# Mutations in a nanobody modelled against the NETI protein

The target was the NETI protein from Bacillales, and the sequence used may represent a single domain of it. The site was a largely helical surface that mixed aromatic and aliphatic side chains with charged ones, mostly acidic.

Target sequence: MASYEEFLEEKSKIDELVEKGYRIGKVEENLSGAFVDFERPNEKKQSEKKQLHILNPDTRKYFSNLLIAQQKNK

Starting nanobody (VHH) sequence: DVQLVESGGGLVQPGGSLRLSCAASGFLISSYDMSWFRQAPGKEREFIGAIFWSTGITYYADSEKGRFTISRDNSKNTLYLQMNSLRPEDTAVYYCAARRTRYSGGSPEYDYWGQGTLVTVSS

Here is the predicted structure of the unmutated complex.
């Protein structure tokens, strides 16, 4: 069963961005998965942006919990 | 310098409960994904579940049916596994493990492993 391995692959991509200082911005969910925007400030007073396409349901649970934690620590 | 030490194992009757501890030294468990595994005699090591550094949220293997609960106490640098309604099939050596290594495909890699604590469930 590769389900947990799929999840860890996607989670590692999210964790890498979080460790680099990105925060979750917009999330757009549909039947094809979730498109999750990540943003961080840069020296030019503009946000650096990245996007991940997340497919695994456990990863969707994971980033949802991150988003909740992010909102509590504004 | 790094060490993970499991404790709390022992002999218990079916239907009983045990709480396992995993005391960490040399690193902060709050900075690692912490996991529990077990290995029954003659079988491969089996993933039980994890608690994630970033959220403190737990993940359990599909084979686990809500009898086990993973928690941590960051102030004591200790990971826990609460096991309830134990059955003979739960007899195994239980290990804790820590990972911070990024996943790069294939099987997950773990940075540190404990030596294990034996749980025996028998009439």
């Amino acid at each position: 069963m590769a389900s947990y391995e799929e999840f860890l692959e996607e989670k590692s991509k999210i964790d890498e961005l979080v460790e680099k200082g990105y925060r979750i911005g917009k999330v757009e969910e549909n039947l094809s998965g979730a498109f999750v925007d990540f943003e961080r400030p840069n020296e030019k007073k503009q946000s650096e942006k990245k996007q991940l396409h997340i497919l695994n349901p456990d990863t969707r649970k994971y980033f949802s919990n991150l988003l909740i934690a992010q909102q509590k620590n504004k | 310098d790094v060490q993970l030490v499991e404790s709390g194992g022992g002999l218990v009757q079916p239907g009983g409960s045990l709480r396992l501890s995993c005391a960490a030294s040399g690193f902060l468990i709050s900075s690692y994904d912490m996991s529990w595994f077990r290995q029954a005699p003659g079988k491969e090591r089996e993933f039980i579940g994890a608690i994630f550094w970033s959220t403190g949220i737990t993940y359990y293997a599909d084979s686990e049916k809500g009898r086990f609960t993973i928690s941590r106490d960051n102030s004591k640098n200790t990971l826990y596994l609460q096991m309830n309604s134990l059955r003979p099939e739960d007899t195994a050596v239980y290990y804790c493990a820590a990972r911070r290594t990024r996943y790069s495909g294939g099987s997950p890699e773990y940075d540190y492993w404990g030596q294990g604590t034996l749980v025996t469930v028998s009439s």

All structures and binding outcomes described here were predicted by computation, and none came from an assay. Residues are numbered sequentially along each chain, not by an antibody scheme. Each step was made from the running best and compared with it, beginning with the starting design, which had no reliably modelled position on the target.

## 1. Y59N and R102N

Y59N in CDR2 and R102N in CDR3 were together predicted to be deleterious. The pair replaced an aromatic ring and a positive charge with small amides, but neither design was placed firmly enough for contacts to explain the result.

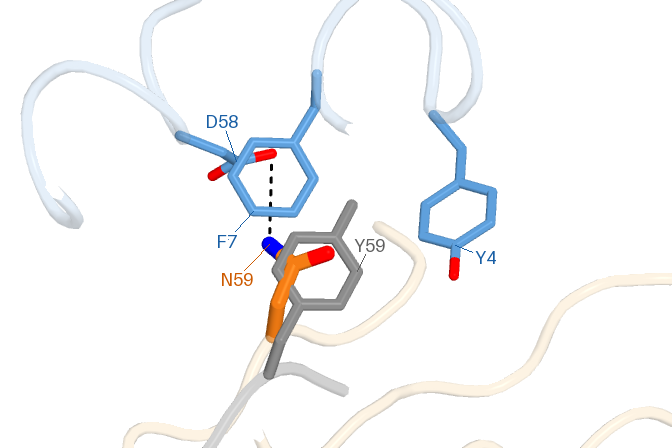
Y59N near target Y4, F7 and D58, with the old side chain in gray, the new one in orange and target residues in blue. Throughout, dashed lines are the polar contacts of just the one model drawn; the discussion ignores those that don't recur across predictions.

## 2. G106L

G106L in CDR3 came out behind in the prediction. Leucine adds bulk and restricts the backbone, although without a dependable pose the cause remained open.

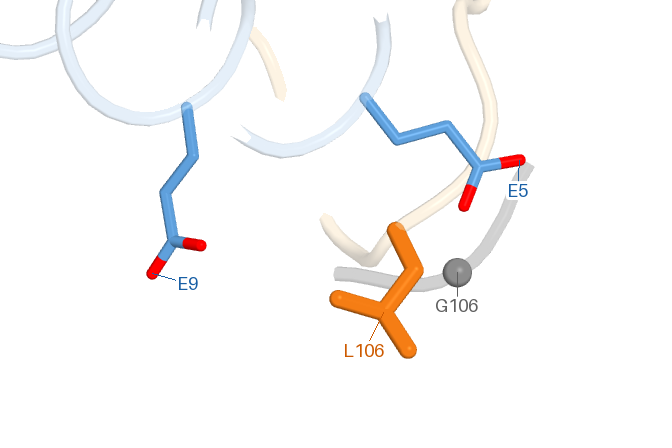
G106L beside target E5 and E9.

## 3. F52Y and Y59H

The CDR2 mutations F52Y and Y59H were predicted to be deleterious in combination. Both kept a ring while increasing polarity. The binding mode stayed uncertain, leaving no contacts to interpret.

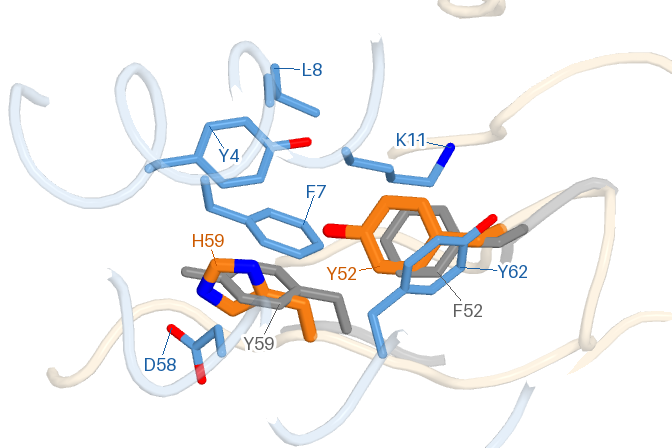
F52Y and Y59H with target Y4, F7, L8, K11, D58 and Y62.

## 4. D33W

With D33W in CDR1, the nanobody fell behind the starting design in the prediction. A small acid gave way to a large neutral ring, and no reliable model was available to separate charge from size.

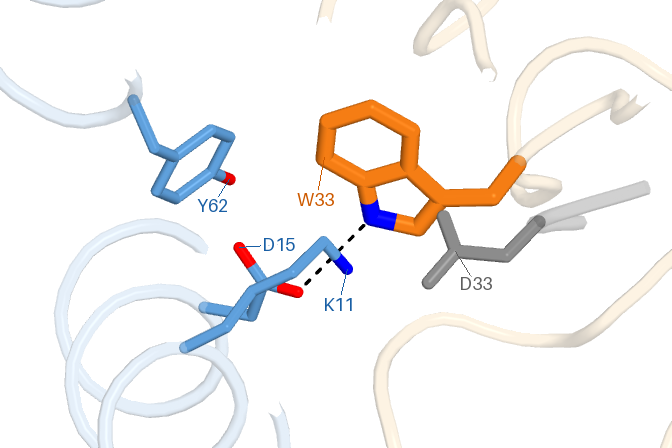
D33W near target K11, D15 and Y62.

## 5. T55I

T55I in CDR2 was predicted to be beneficial, and the variant became the running best. The nanobody now adopted a well-defined pose, with its I55 resting against target N65, L66 and A69. Isoleucine keeps the branched shape of threonine but trades the hydroxyl for hydrocarbon, which probably suited this partly nonpolar stretch of helix.

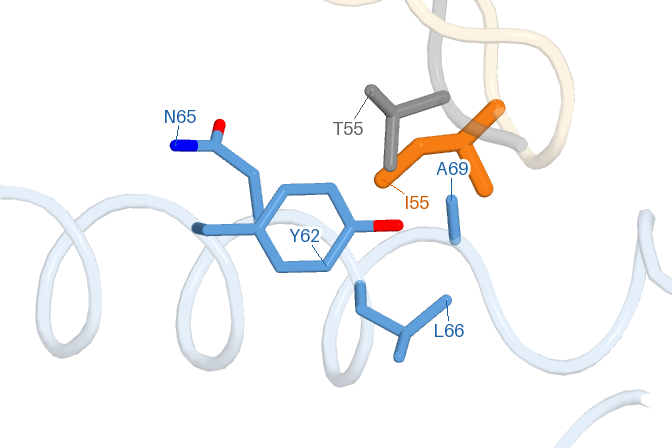
T55I with target Y62, N65, L66 and A69.

## 6. Y110N

Y110N in CDR3 came out behind in the prediction. Binder Y110 had only grazed target Y4, yet the variant lost its defined pose. So slight a contact did not explain the result, and the ring may instead have supported the loop.

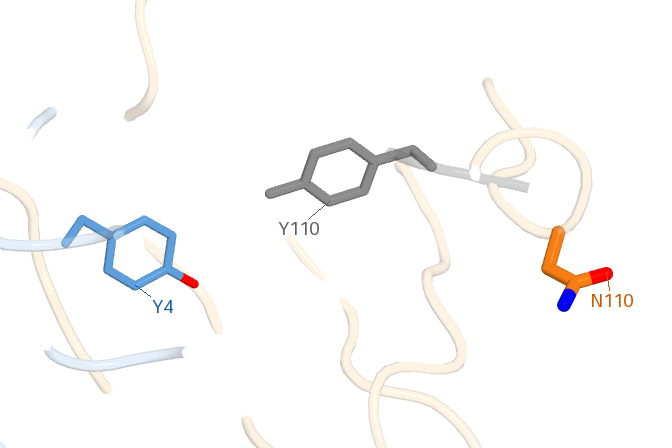
Y110N near target Y4, with the variant overlaid on the earlier design's pose.

## 7. D33G and G106D

Combining D33G with G106D was predicted to be strongly deleterious. Binder D33 had formed a salt bridge with target K11, despite lying near the like-charged target D15, while binder G106 had brushed target E5. The variant could not be placed reliably. Losing the bridge and bringing an acid toward a glutamate were both plausible causes.

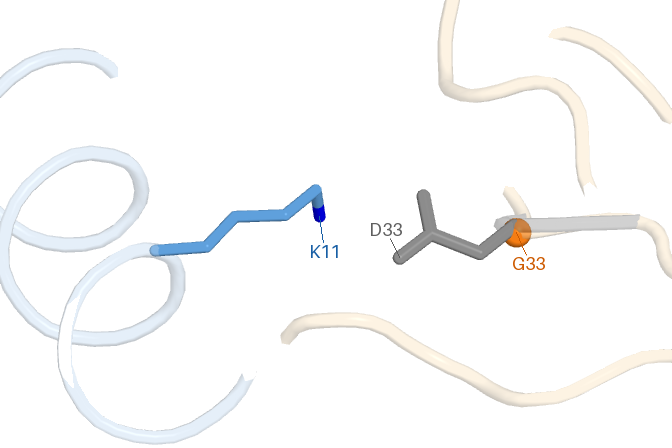
D33G beside target K11, with the variant overlaid on the earlier design's pose.

## 8. D33Q and Y103R

D33Q with the CDR3 mutation Y103R came out far behind in the prediction. Glutamine lacks the charge needed for a salt bridge to target K11, and arginine replaced a ring that had lain against target L8 and E9. No clear pose remained, and the two effects could not be separated.

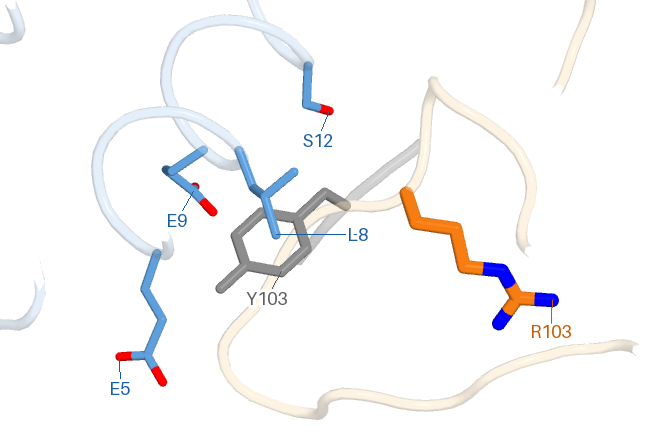
Y103R with target E5, L8, E9 and S12.

## 9. F52Y and Y103W

F52Y and Y103W together were predicted to be deleterious. Binder F52 had nestled against target F7, K11 and Y62, and binder Y103 against target L8 and E9. Although both positions stayed aromatic, the pose became uncertain, suggesting that the added hydroxyl, the larger ring or both fitted poorly.

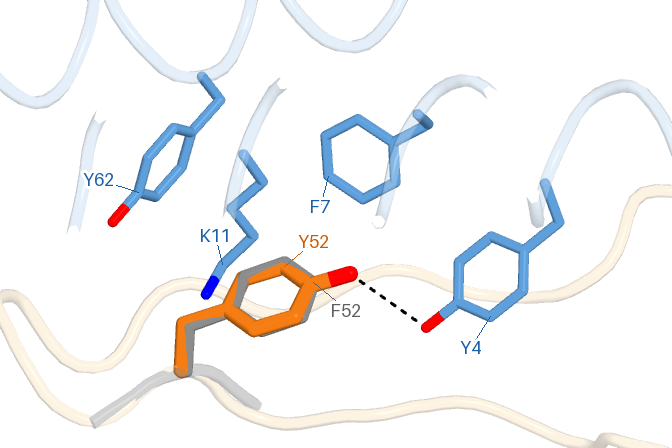
F52Y among target Y4, F7, K11 and Y62.

## 10. F52R and I57R

The CDR2 pair F52R and I57R left the design far behind in the prediction. Binder I57 had contacted target Y62 and N65, adjoining the patch covered by binder F52. The variant had no settled placement, perhaps because charged groups are costly to bury where nonpolar side chains had packed.

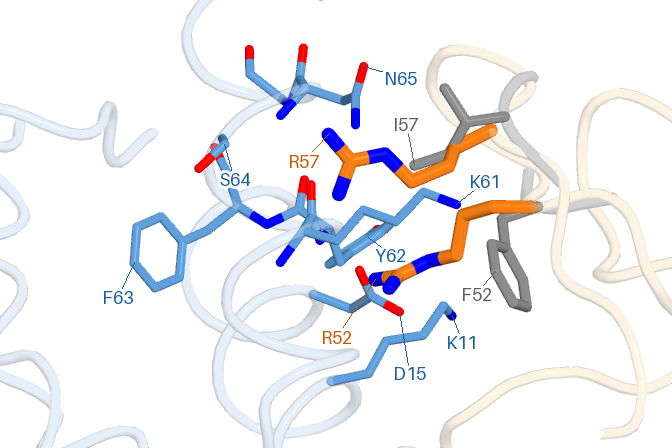
F52R and I57R overlaid on the earlier design's pose, with target residues including K11, D15, Y62, N65 and L66.

## 11. S54G

S54G in CDR2 was predicted to be strongly beneficial and joined T55I in the running best. Binder S54 had hydrogen-bonded to target Y62, whereas glycine made no persistent contact. Nearby, binder I57 gained packing against target L66, and binder I55 lost its contact with target N65. The small size and backbone freedom of glycine may have let the loop settle more favorably, outweighing the lost hydrogen bond.

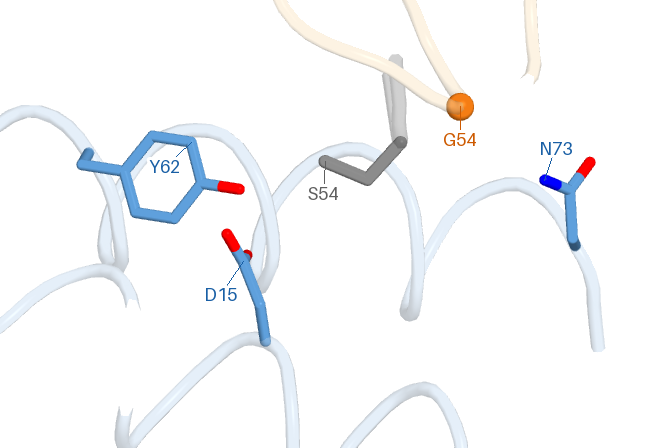
S54G with target D15, Y62 and N73.

## 12. Y103D and Y110K

Y103D and Y110K were jointly predicted to be strongly deleterious. Binder Y103 had covered target E5, L8 and E9, and binder Y110 had lightly touched target Y4, but neither replacement held a contact. Binder P108 also lost its packing on target L8.

Binder R102 gained packing and a salt bridge with target E19, and binder R99 no longer lay near the like-charged target K11. These changes apparently did not compensate for exchanging the rings for charged side chains.

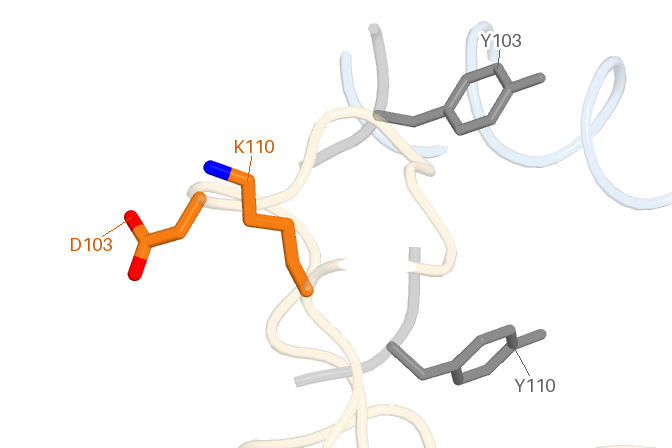
Y103D and Y110K, with the old binder overlaid on the new pose and no target residue close enough to draw.

## 13. I57R

I57R alone came out far behind in the prediction. The isoleucine had packed against target Y62, N65 and L66, and with arginine the pose was no longer dependable. This step isolated position 57 and suggested that the patch favored a compact, nonpolar side chain.

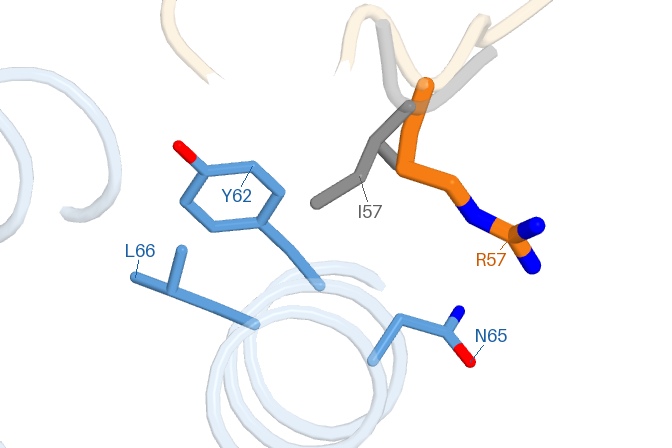
I57R beside target Y62, N65 and L66.

## 14. T101S

T101S in CDR3 was predicted to be neutral, so the running best was unchanged. Serine kept the packing that threonine had made on target D15 and added hydrogen bonds to target K11 and D15. However, binder Y103 lost contact with target E5 and L8, which may have cancelled the gain.

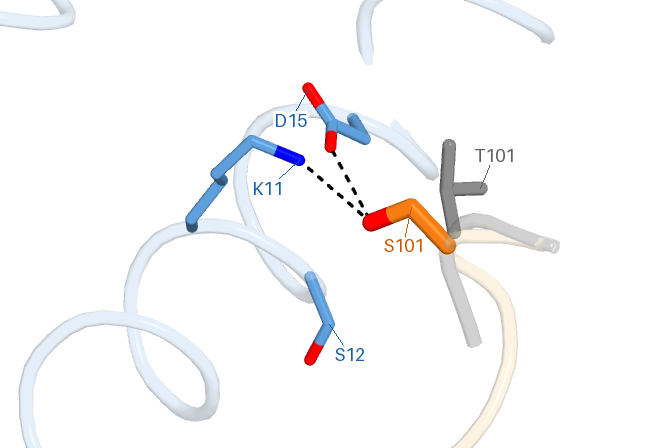
T101S with target K11, S12 and D15.

## 15. T101S and P108V

T101S paired with P108V, also in CDR3, came out ahead in the prediction, and both were carried forward. Binder S101 packed against and hydrogen-bonded to target D15. Proline at binder position 108 had contacted target Y4 and L8, whereas valine met target E5 and L8.

Elsewhere on the binder, framework residue F47 gained packing on target M1, R100 formed a salt bridge with target E19, and S104 made a backbone hydrogen bond to target E9. Binder R99 was no longer close to target K11, while binder Y103 again lost target E5 and L8. Because T101S alone was neutral, the gain appeared to depend on P108V, at least alongside S101. Removing the proline ring may have allowed CDR3 to rearrange.

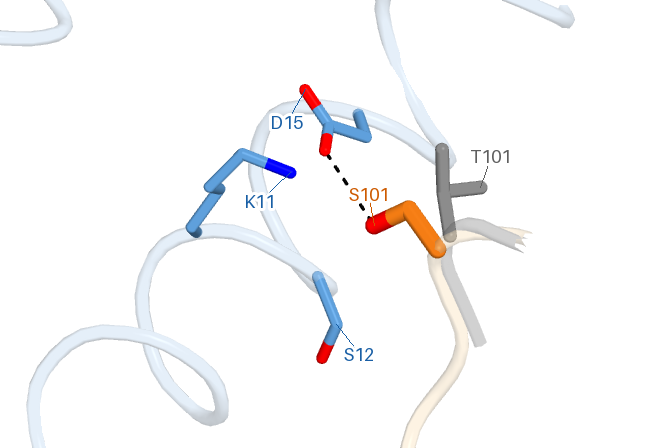
T101S near target K11, S12 and D15.

## 16. D33W and I57L

D33W together with I57L was predicted to be strongly deleterious. Tryptophan removed the acid that had paired with target K11, leucine altered the shape presented to target Y62, N65 and L66, and the pose became unresolved. D33W had also been unfavorable alone in step 4, so the contribution of I57L remained unknown.

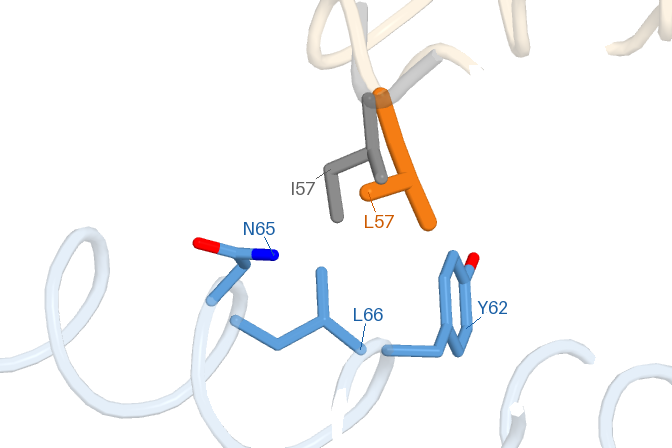
I57L with target Y62, N65 and L66, the variant overlaid on the earlier design's pose.

## 17. A50I

A50I in CDR2 put the design far behind in the prediction. Alanine had only skimmed target Y4, whereas isoleucine reached target L8 and the pose shifted. Binder F37 gained contact with target Y4, but binder F47, F52 and W53 lost their packing on target M1, Y62 and V18, respectively. The added bulk probably pushed the nanobody out of a better overall fit.

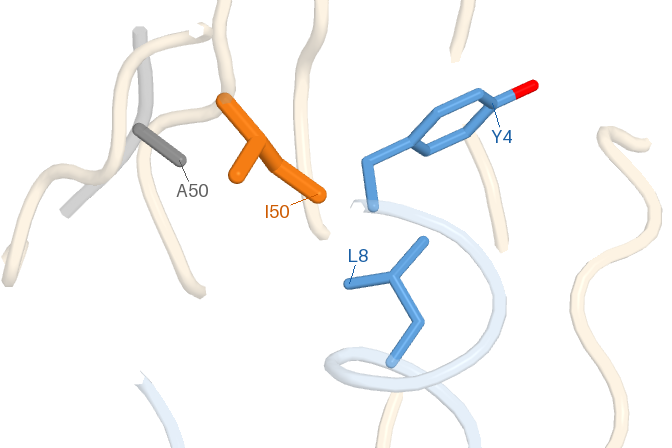
A50I beside target Y4 and L8.

## 18. D33N and V108Y

D33N with V108Y was predicted to be strongly deleterious. Asparagine kept roughly the shape of aspartate without the charge that had paired with target K11, and tyrosine added bulk where valine had met target E5 and L8. Either could have accounted for the absence of a clear pose.

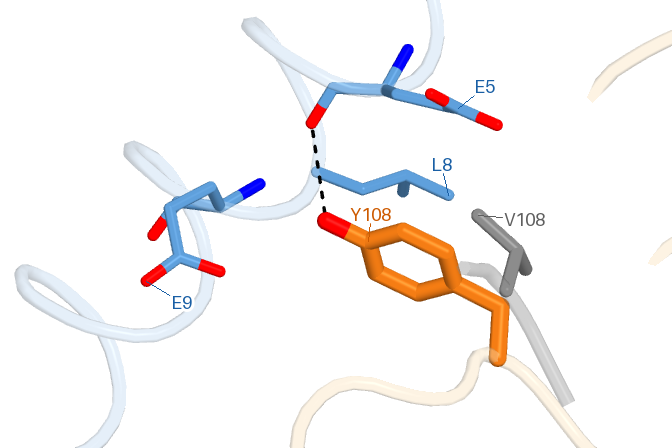
V108Y with target E5, L8 and E9.

## The resulting design and the preferences of the site

The best design overall came from step 15. It carried S54G, T55I, T101S and P108V, had a confidently modelled interface, and came out far ahead of the start in the prediction.

Final sequence: DVQLVESGGGLVQPGGSLRLSCAASGFLISSYDMSWFRQAPGKEREFIGAIFWGIGITYYADSEKGRFTISRDNSKNTLYLQMNSLRPEDTAVYYCAARRSRYSGGSVEYDYWGQGTLVTVSS

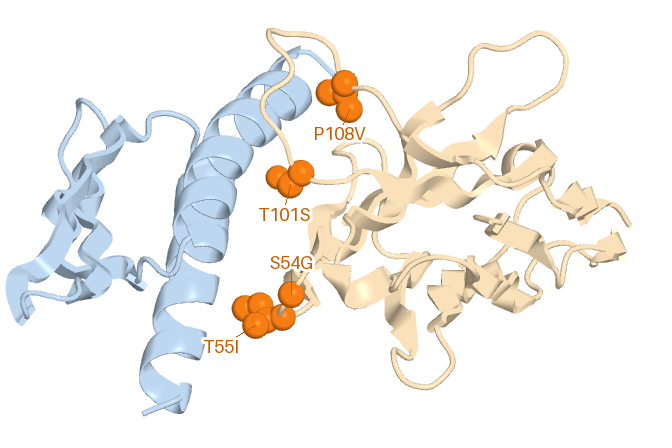
The whole final complex, with the target in pale blue, the binder in pale orange and side chains that differ from the start as orange spheres.

The predictions favored a nonpolar and aromatic CDR2 with glycine at position 54. Binder I55 and I57 covered the target helix from Y62 to A69, and binder F52 lay against target F7, K11 and Y62. Binder W53 met target D15, V18 and E19, while binder Y59 met target Y4, F7 and D58, each combining packing with a hydrogen bond. Binder F47 extended the interface to target M1 and Y4.

Around this core, the predictions favored polar partners for the target's charges. Binder D33 paired with target K11, binder R100 with target E19, and binder S101 with target D15. Binder S104, G105 and G106 made backbone hydrogen bonds to target E9, with binder Y103 and V108 packing alongside. Several of these positions were never mutated, so their roles rested on modelled contacts alone.

The predictions argued against arginine at binder position 57, added bulk at 50 and 106, and loss of the ring at 110. Every variant that replaced binder D33, F52, Y59 or Y103 also fell behind, although of these only D33 was changed on its own. Overall, the predictions favored keeping the acid at 33 and the aromatic contacts while presenting compact nonpolar side chains to the target's helices.